Interviewer: The target is a thioredoxin family protein from the Terrabacteria group, and the binder is a nanobody.

Target sequence: MRTPDIELLWWAGCPSTDRAQAELEQALGDVGLSNARVRRTEIDTDDEASSRGFLGSPTILVDGVDVASPSPEGDVGLSCRVYRRRDGRISPTPDPDDMREALQRAARAREEDGR

Starting nanobody: EVQLVESGGGLVQPGGSLRLSCAASGFTIKSYDIIGWVRRAPGKGEELVAYIYPGRNLTDYADSVKGRFTISADISKNTAYLQMNSLRVEDTAVYYCAKIDFSEYGDYYHWGQGTLVTVSS

Co-folded model of the target and the binder:
Amino acid sequence: MRTPDIELLWWAGCPSTDRAQAELEQALGDVGLSNARVRRTEIDTDDEASSRGFLGSPTILVDGVDVASPSPEGDVGLSCRVYRRRDGRISPTPDPDDMREALQRAARAREEDGR
Amino acid sequence: EVQLVESGGGLVQPGGSLRLSCAASGFTIKSYDIIGWVRRAPGKGEELVAYIYPGRNLTDYADSVKGRFTISADISKNTAYLQMNSLRVEDTAVYYCAKIDFSEYGDYYHWGQGTLVTVSS
Repeated sequence: MRTPDIELLWWAGCPSTDRAQAELEQALGDVGLSNARVRRTEIDTDDEASSRGFLGSPTILVDGVDVASPSPEGDVGLSCRVYRRRDGRISPTPDPDDMREALQRAARAREEDGR
Repeated sequence: EVQLVESGGGLVQPGGSLRLSCAASGFTIKSYDIIGWVRRAPGKGEELVAYIYPGRNLTDYADSVKGRFTISADISKNTAYLQMNSLRVEDTAVYYCAKIDFSEYGDYYHWGQGTLVTVSS
């Protein structure tokens, strides 16, 4: 498989899902993965949030791994997520460099497995 | 229509404390609004020292102030606060209250006029 599994988890109470999709698609283009699909998964109940370890909307997983995360100990729940970007400012979406690095790491791991 | 008015700055000795206030008008703080404190020292860029996400009881701090500063909000007064303890000379700056708005076209930091904090012997 050449492309990573990319999932965008979202909750309707937060307004930034389309922005996250667009920025993620830009990151995919930046790393040569423009043909990868992004699966959008709505998290709508506390039980879903608990079962997925949902740290807030939007969350981006690449091969099941959060692109931005520091800690799985963050508050799981139906909430809006706030990211601190590398320049120190905050954003409702991950730092683009964190997205690109996660995608590159996943693509390399898949190439190694396919040998 | 967004207005933010900072107050509470002044001159204080190292080790002292100040409490800054940010009175908001022209909007009511909503569950996804974020209120923060940004400082600008001479010759330096902006530093977001703290923010609060009142609808989720989430706060965070820059490493430079963690353990010394506490941000809070009183929604009934539409006001945010920054309690600054154990102040150091490097905390000297103009402190701005900011409403942080996220949109699909970019992020907007709406600033007040600022309040000067001077930490000096």

Where do they meet?

Designer: At a patch of strands and loops where the target's hydrophobic V82, I90 and P92 lie near its polar S79 and charged R84. Numbering runs sequentially along each chain, with no antibody scheme. All structures and binding effects here are computed predictions, not experimental findings.

Interviewer: The starting nanobody is our working design. What does the first step, Y51M+Y109M, do to it?

Designer: Predicted binding is greatly reduced. Y51 in CDR2 rests on the target's V82 and I90, while Y109 in CDR3 grazes its R89 and I90. The variant has no reliable pose. Flexible methionines may be poor replacements for flat rings, but neither substitution can be blamed alone.

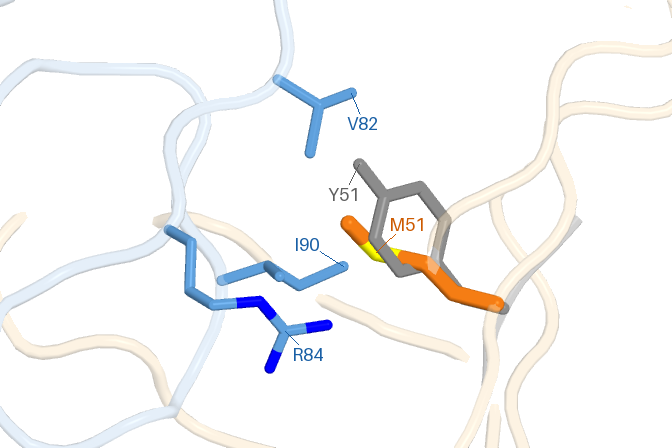
Y51M overlaid on the earlier pose, with the old side chain gray, the new one orange, and target V82, R84 and I90 blue. The close-ups each come from a single predicted structure, whose polar contacts are dashed; the description keeps to bonds found in a majority of the models.

Interviewer: What about I34L+Y53L?

Designer: That is expected to be a weaker binder. I34 in CDR1 sits against target I90, and Y53 in CDR2 against target V82. Where the leucines would settle is uncertain. Both are hydrophobic, so shape probably matters at one or both positions.

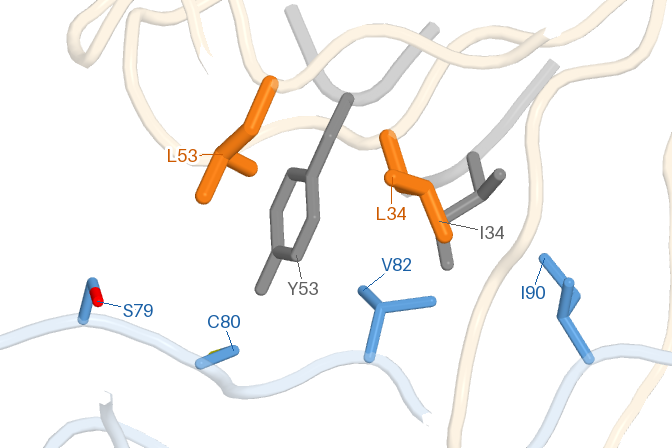
I34L+Y53L with target S79, C80, V82 and I90.

Interviewer: And I34F alone?

Designer: The modelled interaction gets much weaker. A bulky ring replaces the branched side chain that meets target I90, and no convincing pose emerges. The space there may be too tight for phenylalanine.

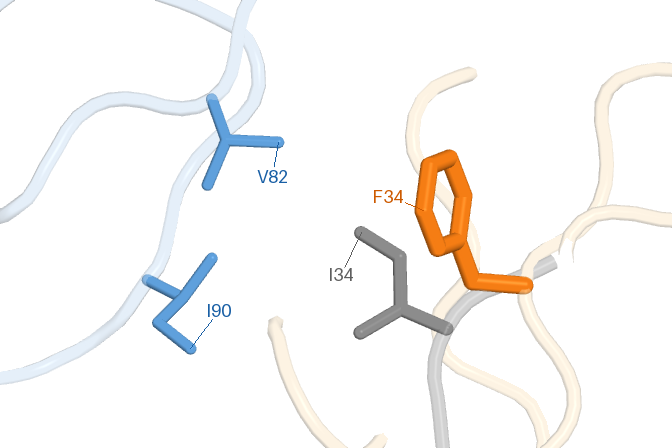
I34F with target V82 and I90.

Interviewer: How does F102W fare in CDR3?

Designer: It is expected to reduce affinity. F102 lies across the target's I90, S91 and P92, a surface suited to an aromatic ring. Tryptophan's contacts cannot be assigned with confidence, but its larger double ring may not fit the same space.

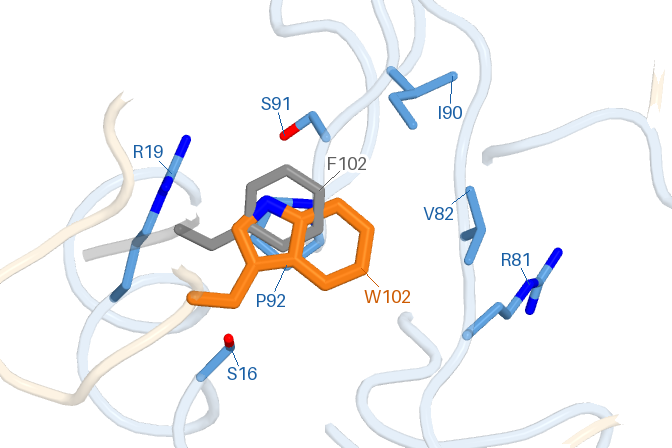
F102W with target residues including V82, I90, S91 and P92.

Interviewer: What happens with Y109L?

Designer: The predicted effect is negative. Tyrosine only brushes the target's R89 and I90, yet the leucine variant has no dependable pose. Such light contacts do not explain the result; the ring might help support CDR3.

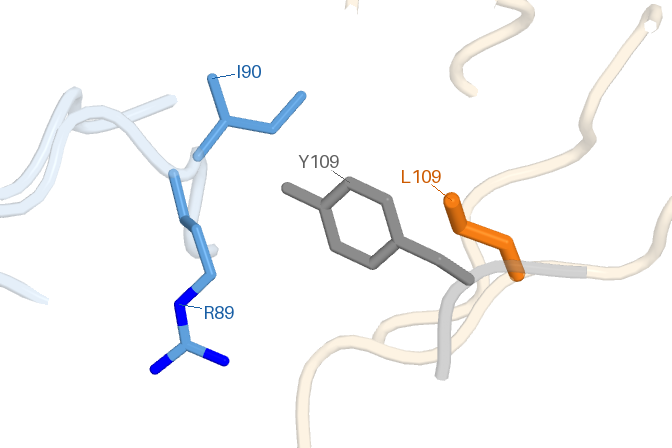
Y109L with target R89 and I90.

Interviewer: And Y109K at the same position?

Designer: Predicted binding is reduced here too, and the pose is again uncertain. Lysine could bring a positive charge near target R89. Since neutral leucine also fares worse, though, losing tyrosine is the simpler explanation.

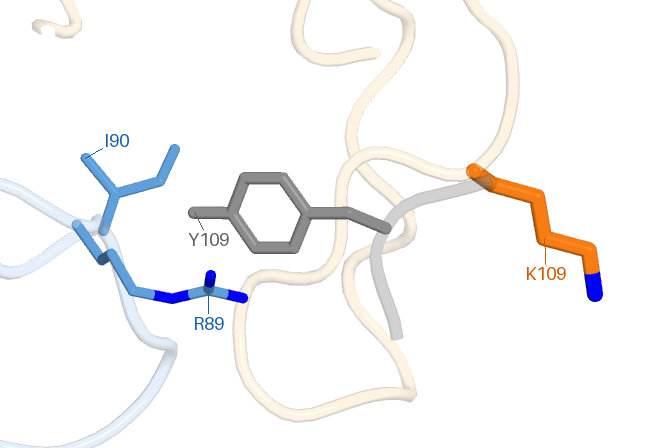
Y109K with target R89 and I90.

Interviewer: What does F102Y+Y109H give?

Designer: It is expected to be a far weaker binder, and its placement is unresolved. F102Y adds a hydroxyl to the ring covering target I90, S91 and P92, which could be costly to bury. Y109H also removes the tyrosine beside target R89, so the two effects cannot be separated.

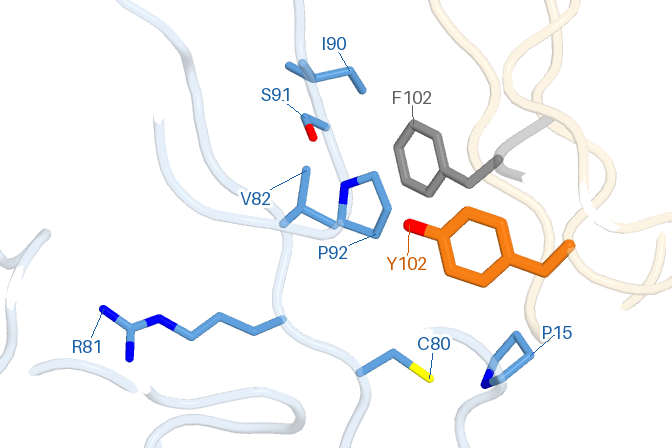
F102Y overlaid on the earlier pose, with target residues including V82, I90, S91 and P92.

Interviewer: How about I100S, also in CDR3?

Designer: It is expected to reduce affinity sharply. I100 presses against target I90, one hydrophobic side chain on another. The variant has no trustworthy pose, but small, polar serine would probably leave that surface poorly covered.

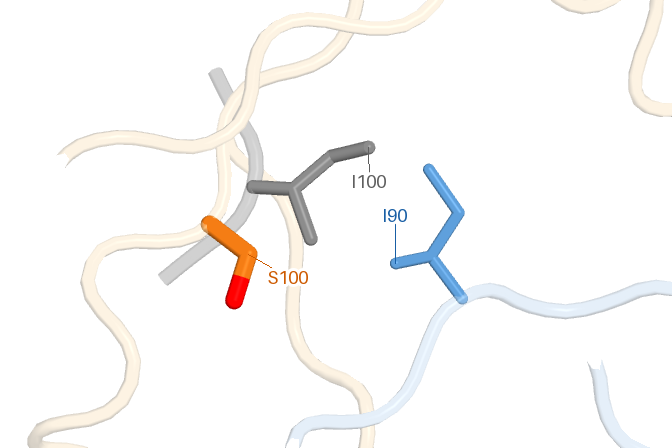
I100S with target I90.

Interviewer: The next step is T28N+G55I. What is the outcome?

Designer: Predicted binding is greatly improved, and this becomes the working design. Position 28 in CDR1 has no consistent target contact before or after. In CDR2, G55 has none either, while isoleucine lightly touches target S79.

More happens nearby. The binder's Y53 gains a hydrogen bond to the backbone of target C80. Its R56 now leans on target L55 and forms a backbone-to-backbone hydrogen bond with target D75. Replacing flexible glycine may settle CDR2 into a better-fitting shape, although neither substitution is assessed alone at this step.

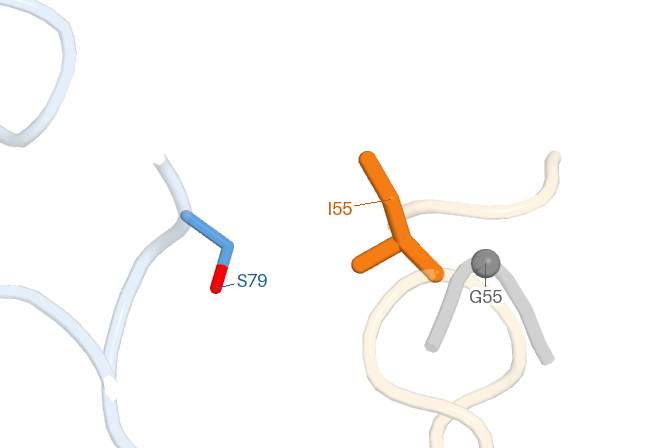
G55I beside target S79, with the old binder overlaid on the new pose.

Interviewer: From there, what does N57Q do?

Designer: The modelled interaction gets weaker. N57 in CDR2 nestles against target D75, whereas the longer glutamine hardly meets it, and binder R56 loses its backbone-to-backbone bond with that residue. The binder's E104 also comes close to the target's D18, both negatively charged. One extra methylene may be enough to disturb the fit.

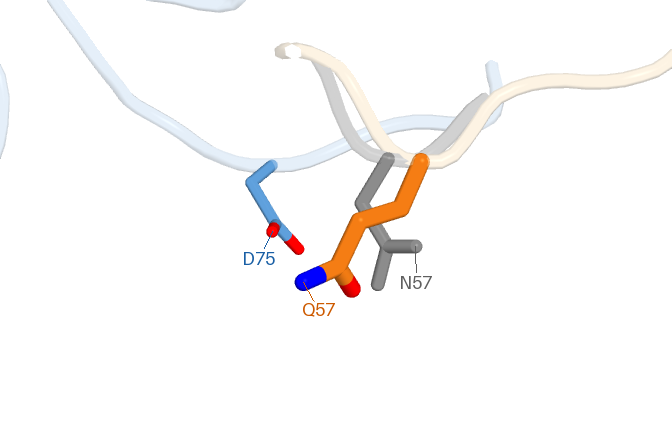
N57Q with target D75.

Interviewer: And G106S+Y109R in CDR3?

Designer: The pair is expected to reduce affinity. G106 skims target R19 and Y109 skims target R89 and I90, but neither replacement keeps a steady contact. Also lost are the hydrogen bond from the backbone of binder L48 to target R84 and the salt bridge from binder D107 to target R19. Either substitution might reshape the loop and shift the nanobody.

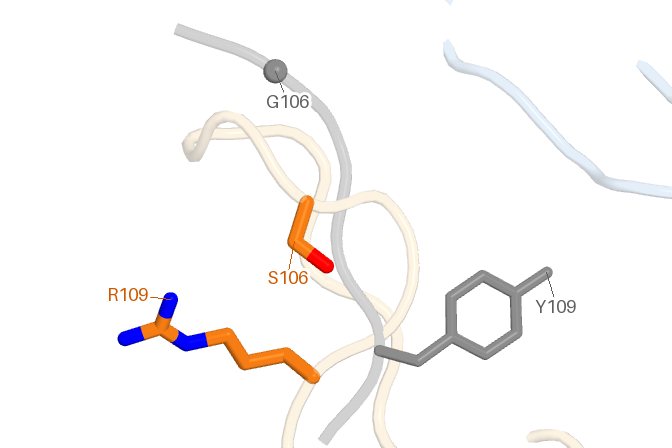
G106S+Y109R, with the old binder overlaid on the new pose and no target residue near enough to draw.

Interviewer: What about Y51I+N57R?

Designer: The predicted effect is strongly negative. Y51 covers target V82 and I90, and N57 adjoins target D75, but the variant cannot be placed reliably. Arginine might seem a natural partner for aspartate, yet its bulk, the missing tyrosine ring, or both could outweigh any attraction.

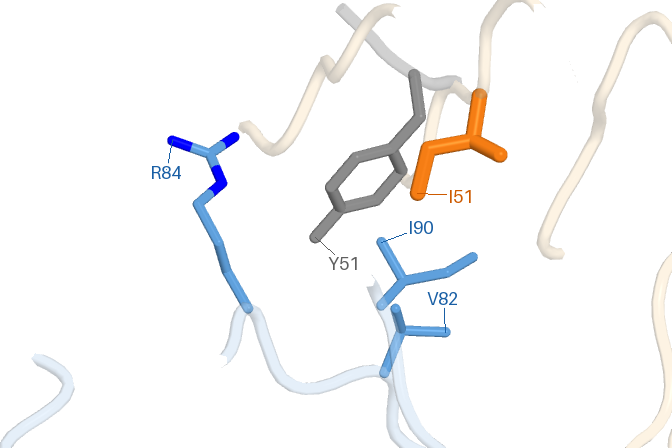
Y51I with target V82, R84 and I90.

Interviewer: How does R56Q fare?

Designer: It is expected to enhance affinity and joins the working design. Arginine lies against target L55 and S79 and hydrogen-bonds to the backbones of target L55 and D75. Glutamine keeps the L55 bond and the separate backbone-to-backbone bond with D75. It trades the other contacts for hydrogen bonds to the target's S79 and C80 backbone, plus packing against its G74. A shorter amide that both donates and accepts hydrogen bonds seems well matched to these loops.

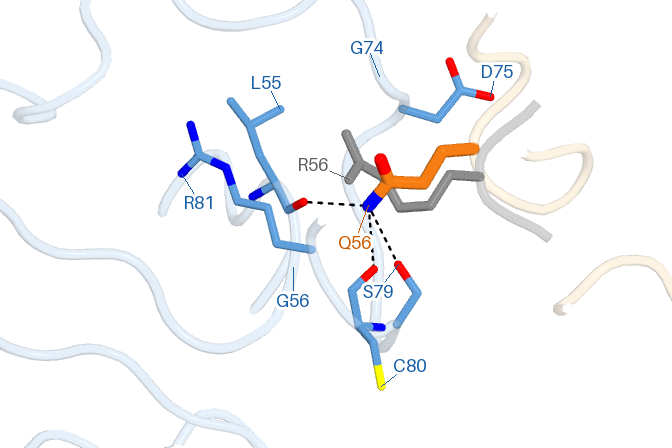
R56Q with target residues including L55, G74, D75, S79 and C80.

Interviewer: What does S103T do in CDR3?

Designer: The modelled interaction gets stronger, so this substitution is carried forward too. Serine's faint contact with target R19 gives way to a faint one with target P15, and binder D107 now rests on target P92. Branched threonine may steady the loop, since its own contact explains little.

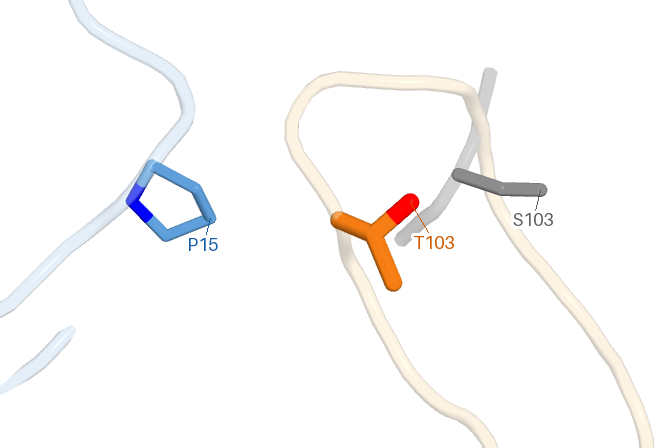
S103T beside target P15, with the old binder overlaid on the new pose.

Interviewer: And N28S+Q56R?

Designer: Predicted binding is reduced. Position 28 makes no lasting target contact with either side chain. Arginine packs against target L55 and S79 and bonds to the backbone of target E73, but lacks glutamine's hydrogen bonds to target S79 and C80. The binder's N57 also loses its packing and hydrogen bond with target D75.

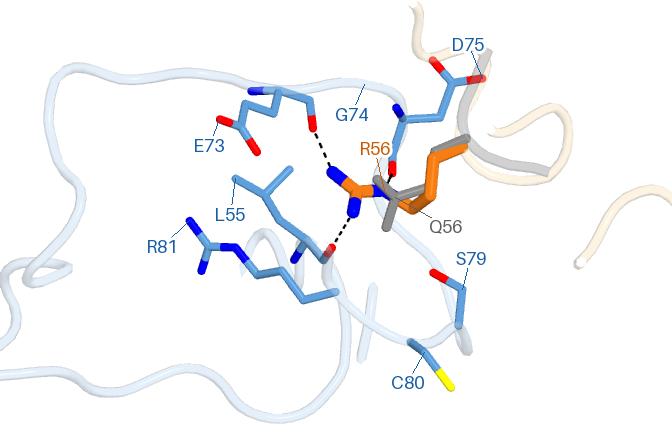
Q56R with target residues including L55, E73, D75, S79 and C80.

Interviewer: What if Q56R is the only substitution?

Designer: That is also expected to be a weaker binder, so the loss does not require N28S. The hydrogen bonds to target S79 and C80 disappear again, and binder I55 no longer packs against S79. This supports the inference that glutamine's bonding pattern matters more here than arginine's length or charge.

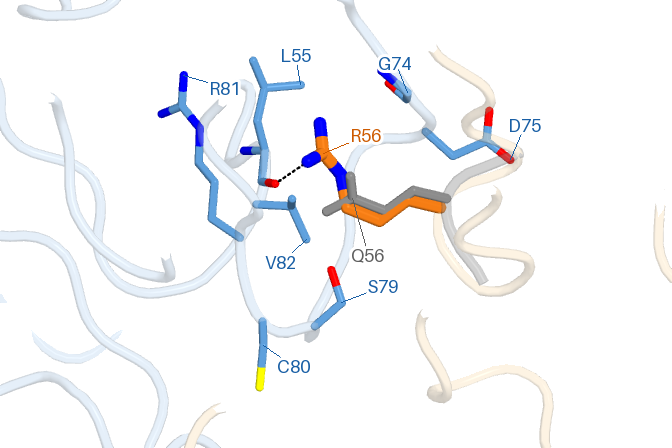
Q56R with target residues including L55, G74, D75, S79 and C80.

Interviewer: How about E104T in CDR3?

Designer: Predicted binding is essentially unchanged, and the working design keeps E104. Glutamate and threonine both just reach target P15, which suggests that the charge matters little in this pose.

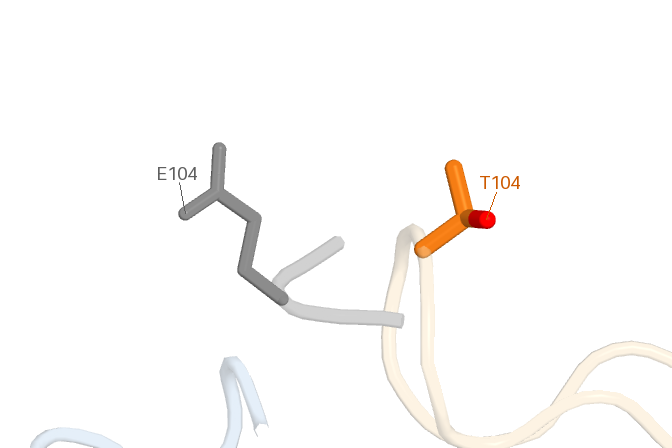
E104T, with the old binder overlaid on the new pose and no target residue near enough to draw.

Interviewer: Which design comes out best overall?

Designer: The one carrying T28N+G55I+R56Q+S103T. It is expected to be a much stronger binder than the starting nanobody, and its interface is predicted with confidence.

Its sequence: EVQLVESGGGLVQPGGSLRLSCAASGFNIKSYDIIGWVRRAPGKGEELVAYIYPIQNLTDYADSVKGRFTISADISKNTAYLQMNSLRVEDTAVYYCAKIDFTEYGDYYHWGQGTLVTVSS

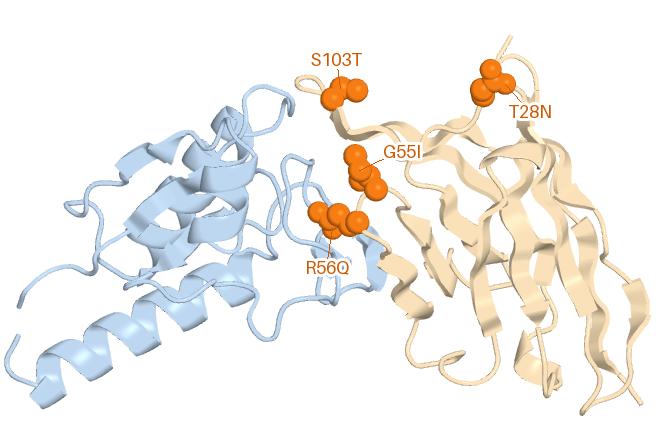
The whole final complex, with the target pale blue, the binder pale orange and the side chains that differ from the start as orange spheres.

Interviewer: So what does this target want from a binder?

Designer: The predictions favor closely fitted hydrophobic cover over the target's V82, I90 and P92, supplied by the binder's branched I34 and I100, its aromatic Y51, Y53 and F102, and framework L48. Around that patch, binder D60 and D107 form salt bridges with target R84 and R19, respectively.

Against the target's loop from G74 to C80, they favor amides of particular lengths in CDR2: glutamine at 56 and asparagine at 57. They also favor isoleucine at binder position 55, though its gain is only seen together with T28N. In CDR3 they prefer threonine at 103 and tyrosine at 109, while 104 tolerates glutamate or threonine.

They argue against larger rings at binder positions 34 and 102, a small polar residue at 100, arginine at 56 and a longer side chain at 57. The tyrosines at 51 and 53 also look worth keeping, although that evidence comes only from paired substitutions.